# Antibody Fv design against UPF0147 protein RBG13Loki_4075

Target sequence: MPRQTKTSKAAEAQKAIDNTVYMLDLIISDNQVPRNIRRTADEAKTALQNAKETPAVRASNAISLLDDLSNDPNCPVHTRTQIYQALSHLETIQD

Starting Fv: VH: EVQLQESGTELVKPGASVKISCKASGYTFTDYEMHWVKQRPEQGLEWIGYIVPSDGKTKYNEKFKVKATLTADQSSSTAYMQLNSLTSEDSAVYFCKRVDENSYYDDYWGQGTTLTVSS VL: DIELTQSPSSLSASLGGKVTITCKASQDILKLLGWYQHKPGKGPRLLIHYTSTLQPGIPSRFRGSGSGRDYSFSISNLEGGDIATYYCLQDNLLLTFGGGTKLEIK

The target is an archaeal protein. The site comprises helical Ile28 and Ser29, a loop from Asp30 to Pro34, and a charged helical stretch presenting Arg35, Asn36, Arg38, Arg39, Asp42 and Glu43.

Binder residues are labelled VH or VL and numbered sequentially along each chain; residues without a chain label are the target's. Each step compares one mutation with the reference, the best design so far. All structures are computed, so every binding effect is a prediction, not a measurement.

## VH p.Val52Arg

VH Val52, in CDR-H2, rests against target Arg39. With arginine here, the Fv is predicted to bind far worse, and the model cannot place it reliably. A long cationic side chain probably both crowds and repels Arg39.

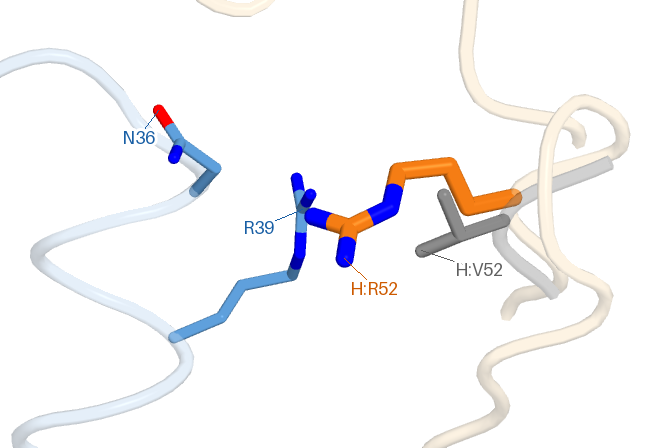
VH p.Val52Arg overlaid on the earlier pose near Asn36 and Arg39, with the old side chain gray, the new one orange and target residues blue. In every panel, a dashed line is a polar contact in that particular model; a bond that most other predictions lack is treated as absent in the text.

## VH p.Val99Glu

VH Val99, in CDR-H3, lies against target Arg35. The glutamate variant scores below the reference. It forms a salt bridge with Arg35, but the pose shifts. VL gains contacts with Ile28 and Arg39, while VH Glu33 and VH Val52 stop packing against Arg39 and VH Lys57 loses its bridge to Glu43. The new charge pair apparently does not repay that disruption.

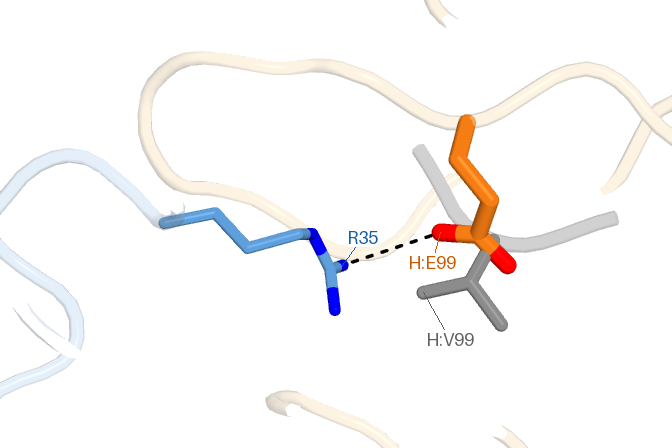
VH p.Val99Glu with target Arg35.

## VL p.Asn92Ser

VL Asn92, in CDR-L3, hydrogen-bonds to target Arg38. Serine is predicted to be strongly deleterious, and no dependable binding geometry emerges. The shorter side chain may fail to reach Arg38, removing a polar anchor that this design needs.

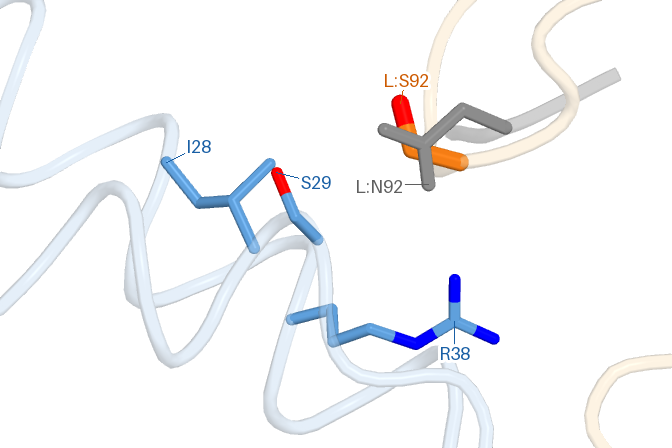
VL p.Asn92Ser with target Ile28, Ser29 and Arg38.

## VL p.Leu33Asp

VL Leu33, in CDR-L1, has no consistent contact with the target. The aspartate variant outperforms the starting design in silico and becomes the reference. VL Asp33 hydrogen-bonds to target Asn31, and VL Asp91 gains a salt bridge and a backbone hydrogen bond with Arg38. A short carboxylate suits the amide of Asn31, and the benefit probably combines that direct bond with better seating of CDR-L3.

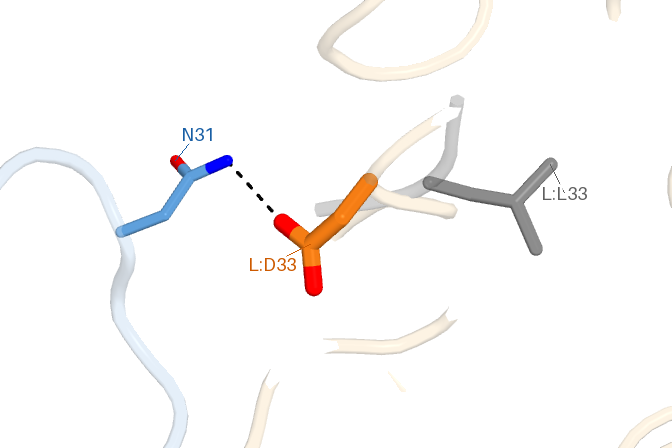
VL p.Leu33Asp with target Asn31, the old binder overlaid on the new pose.

## VL p.Leu93Gly

VL Leu93, in CDR-L3, nestles among target Ile28, Arg38, Arg39 and Asp42. Glycine scores far below the reference, leaving the Fv's placement uncertain. Leucine can cover Ile28 and the aliphatic stems of the charged residues, so removing it likely leaves a gap in the interface.

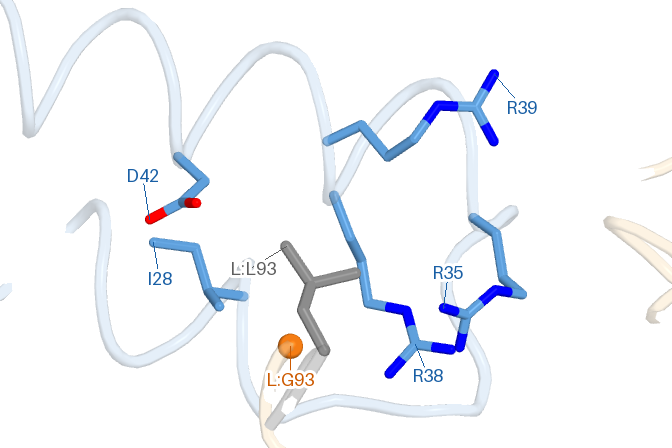
VL p.Leu93Gly with target Ile28, Arg35, Arg38, Arg39 and Asp42.

## VL p.Gln90Leu

VL Gln90, also in CDR-L3, makes no lasting target contact. The change to leucine is predicted to be neutral and is not kept. Leucine does not engage the target either, which probably explains the tolerance.

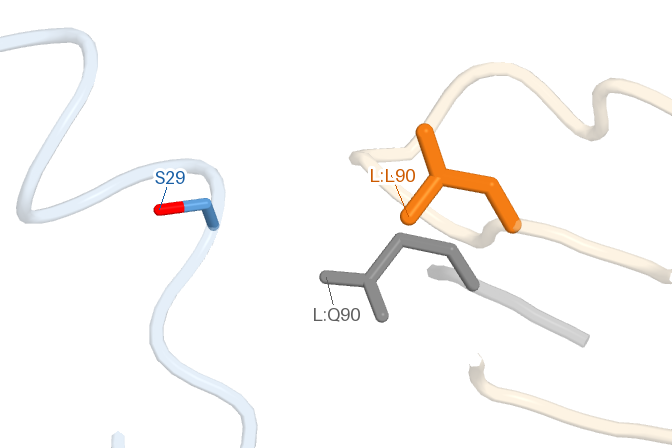
VL p.Gln90Leu with target Ser29.

## VL p.Leu93Thr

Threonine replaces the VL leucine that sits against target Ile28, Arg38, Arg39 and Asp42. Predicted binding is much worse, and the model settles on no trustworthy arrangement. Short, polar and β-branched, threonine probably cannot fill the space that glycine also leaves open.

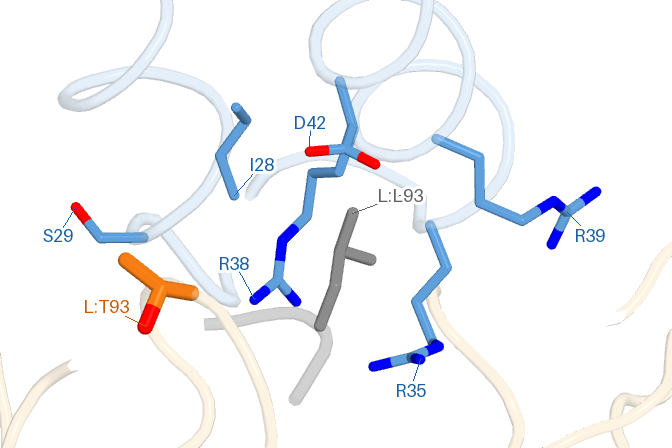
VL p.Leu93Thr overlaid on the earlier pose, with target Ile28, Ser29, Arg35, Arg38, Arg39 and Asp42.

## VH p.Glu33Trp

VH Glu33, in CDR-H1, lies against target Arg35 and Arg39 and forms salt bridges with both. Tryptophan underperforms the reference in silico. Its ring still contacts both arginines but cannot balance their charge.

The surrounding network also changes. VH Asp55 gains a bridge to Arg39 and VH Asp100 a backbone hydrogen bond with Arg35, but the bridges from VH Glu101 to Arg39 and VL Asp91 to Arg38 disappear. VH Lys57 also comes close to the like-charged Arg39. Bulk seems an incomplete substitute for the acid.

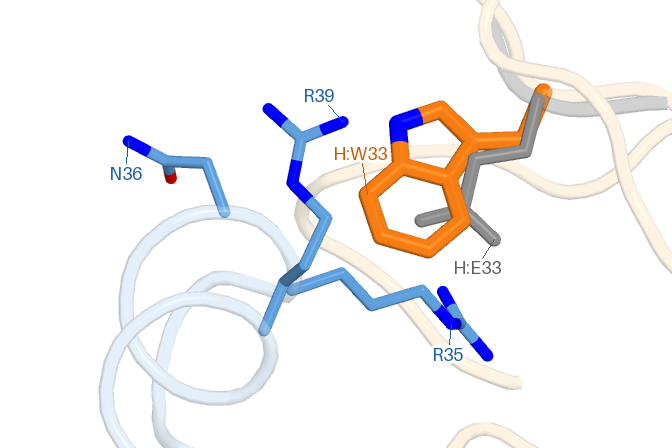
VH p.Glu33Trp with target Arg35, Asn36 and Arg39.

## VL p.Asp91Gly

VL Asp91, in CDR-L3, forms salt bridges with target Arg35 and Arg38, plus a backbone hydrogen bond with Arg38. The glycine variant scores about level with the reference, which stays unchanged. Glycine only grazes the two arginines, so the contacts do not explain the result. These bridges may contribute less than their appearance suggests.

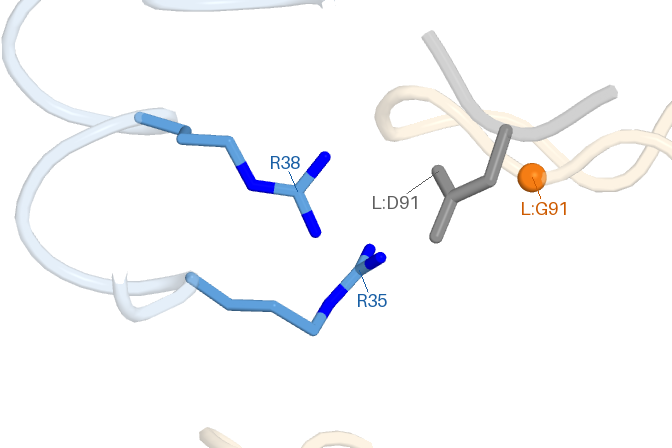
VL p.Asp91Gly with target Arg35 and Arg38.

## VL p.Leu93Met

This step puts methionine in place of VL Leu93, against target Ile28, Arg38, Arg39 and Asp42. The predicted effect is neutral, and leucine stays. Methionine keeps those neighbours and also reaches Arg35. VL Leu30 gains contact with target Asp30, while VL Asp91 loses its Arg38 bridge and VL Asn92 leaves Ser29. Together with the glycine and threonine results, this suggests that the position needs a sizeable hydrophobic side chain.

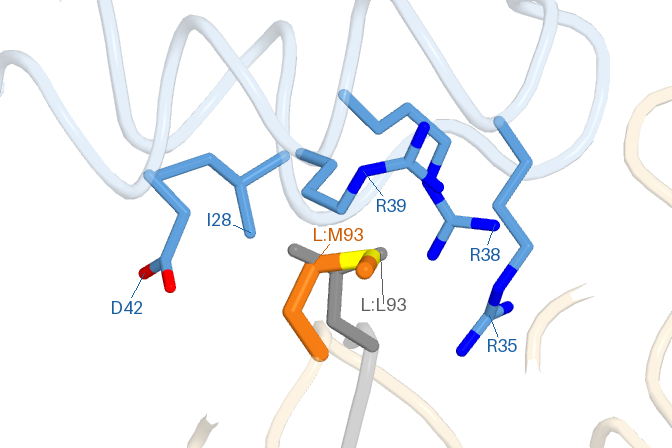
VL p.Leu93Met with target Ile28, Arg35, Arg38, Arg39 and Asp42.

## VH p.Val52Ile

Isoleucine adds one methylene to VH Val52, which touches target Arg39. The variant is predicted to bind worse. Contact with Arg39 persists, so there is no obvious cause, although the space may be too snug for anything larger than valine.

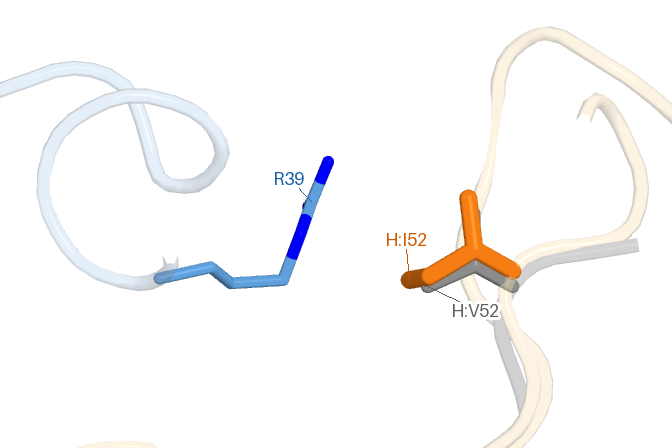
VH p.Val52Ile with target Arg39.

## VL p.Asn92Ser in the VL Asp33 background

In the current reference, VL Asn92 lies against target Ser29 instead of hydrogen-bonding to Arg38. Serine now scores above the reference and is carried forward. It keeps the Ser29 contact, VL Lys31 gains a backbone hydrogen bond with target Asn31, and VH Val99 eases away from Arg35.

The same mutation is predicted to be strongly deleterious in the starting design, and the two backgrounds differ only by VL p.Leu33Asp. With Asn31 anchored and Arg38 engaged by VL Asp91, the asparagine is plausibly dispensable, and a smaller residue may let VL settle against the target loop. A rejected mutation can be worth retesting once its surroundings change.

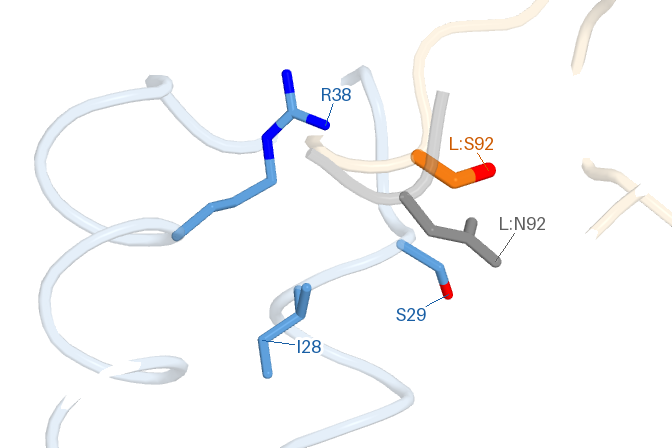
VL p.Asn92Ser in the VL Asp33 background, with target Ile28, Ser29 and Arg38.

## VH p.Val52Pro

Proline takes the place of VH Val52 beside target Arg39. It underperforms the new reference by a wide margin in silico. The Arg39 contact remains and so does not account for the drop. Proline may strain the CDR-H2 backbone. Taken with arginine and isoleucine, it suggests that both size and shape matter here.

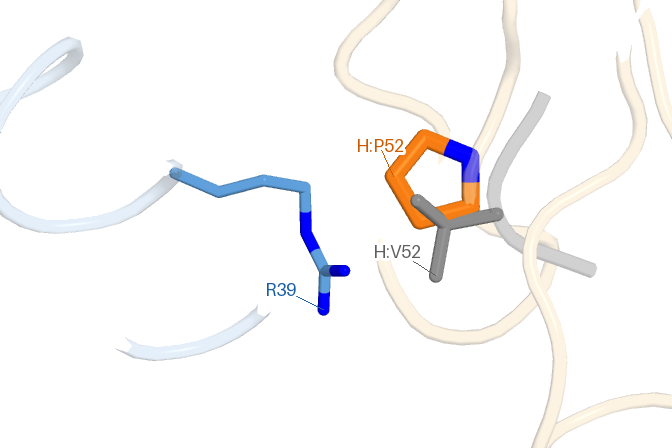
VH p.Val52Pro with target Arg39.

## VH p.Val99Ala

VH Val99 now only brushes target Arg35. Alanine is predicted to be deleterious. Its own contact is similarly faint, but VH Glu33 stops packing against Arg39, VH Lys57 stops packing against Glu43, and VL Lys31 loses its backbone hydrogen bond with Asn31. Glutamate here also disturbs other contacts, so valine probably helps position the surrounding loops.

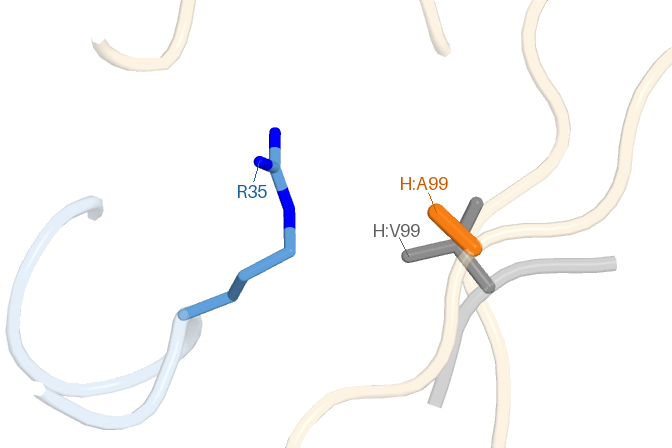
VH p.Val99Ala with target Arg35.

## VL p.Leu95Ile

VL Leu95, in CDR-L3, makes marginal contact with target Arg35. Its isomer isoleucine scores below the reference. The marginal contact fades, and the backbone hydrogen bond between VL Leu93 and Arg35 is lost. Branching closer to the backbone may alter how the loop presents VL Leu93.

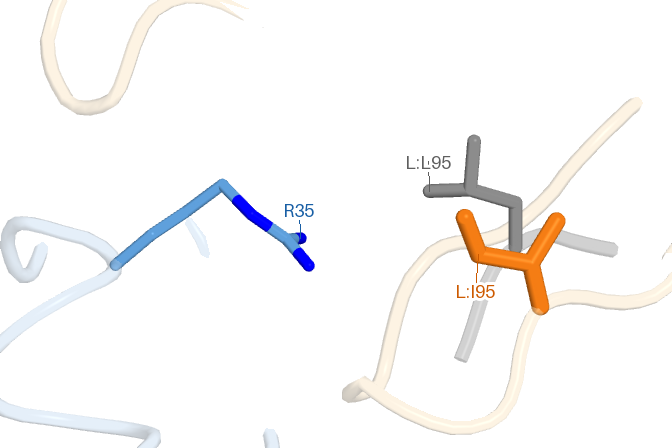
VL p.Leu95Ile with target Arg35.

## VH p.Asn102Leu

VH Asn102, in CDR-H3, skims target Pro34. Leucine leaves predicted binding essentially unchanged and is not adopted. It makes fuller contact with the proline ring, a reasonable nonpolar pairing, but this spot may be too peripheral to matter much.

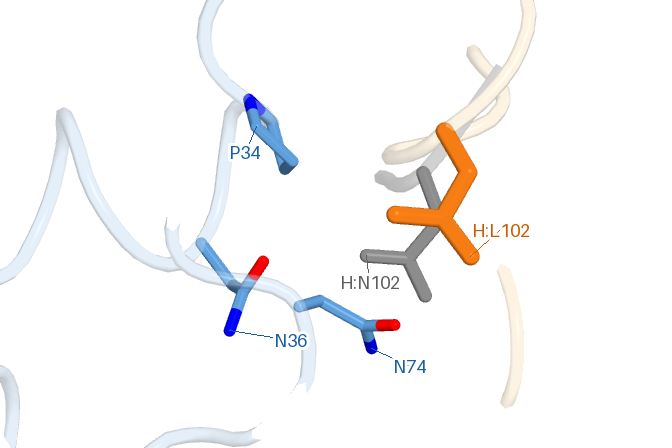
VH p.Asn102Leu with target Pro34, Asn36 and Asn74.

## VH p.Glu33Ala

Alanine replaces VH Glu33, which contacts and pairs its charge with target Arg35 and Arg39. The Fv is predicted to bind far worse, and its position on the target becomes unresolved. Tryptophan preserves contact while losing the charge, whereas alanine gives up both reach and charge. The larger penalty suggests that each contributes.

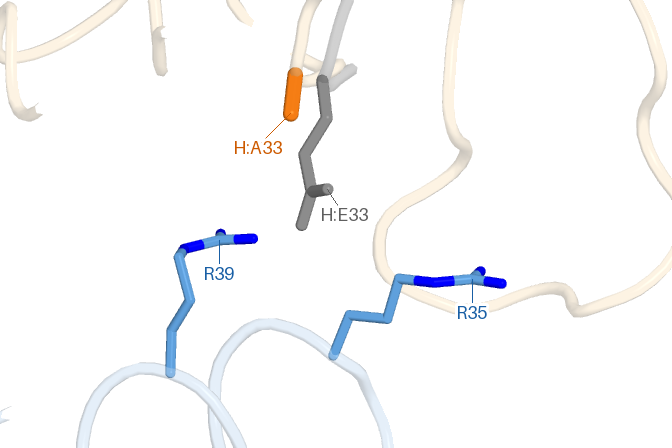
VH p.Glu33Ala with target Arg35 and Arg39.

## Resulting design

The best design combines VL p.Leu33Asp and VL p.Asn92Ser, with VH unchanged. It is predicted to bind far better than the starting Fv, although its modelled interface is only moderately confident.

Final Fv: VH: EVQLQESGTELVKPGASVKISCKASGYTFTDYEMHWVKQRPEQGLEWIGYIVPSDGKTKYNEKFKVKATLTADQSSSTAYMQLNSLTSEDSAVYFCKRVDENSYYDDYWGQGTTLTVSS VL: DIELTQSPSSLSASLGGKVTITCKASQDILKLDGWYQHKPGKGPRLLIHYTSTLQPGIPSRFRGSGSGRDYSFSISNLEGGDIATYYCLQDSLLLTFGGGTKLEIK

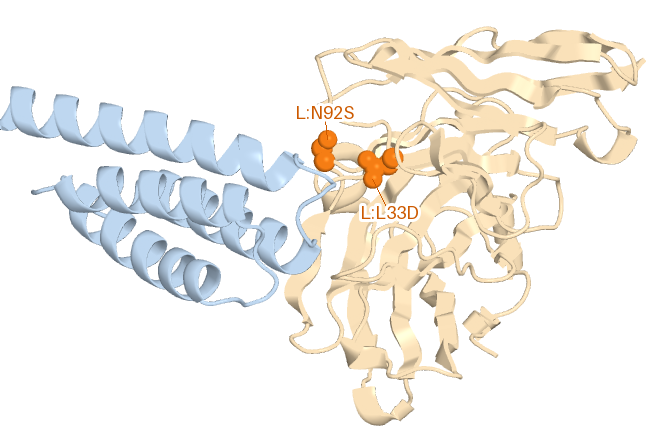
The whole final complex, with the target pale blue, the binder pale orange and side chains that differ from the start as orange spheres.

## What this target wants from a binder

The predictions favor an acid at VH position 33, facing target Arg35 and Arg39, and a sizeable hydrophobe at VL position 93, against Ile28, Arg38, Arg39 and Asp42. Glutamate suits the first, and leucine or methionine the second. Truncating either residue brings a large predicted penalty.

At the target loop, they favor aspartate at VL position 33 to hydrogen-bond with Asn31. Serine at VL position 92, beside Ser29, is favored only with that aspartate in place.

The modelled interface also uses VH Lys57 and VH Lys59 to pair with Glu43 and Asp42, and VH Glu101 to pair with Arg39. VH Tyr50 lies against Arg39, while VH Tyr104 and VL Tyr50 flank Asn31. None of these is tested by mutation. VL Asp91 bridges Arg35 and Arg38, yet appears replaceable in the VL Asn92 background where it is tested.

The predictions favor keeping VH Val52, VH Val99 and VL Leu95, where even modest substitutions score worse. They argue against positive charge, extra bulk or proline at VH position 52, and against gaining a salt bridge at the cost of shifting the pose.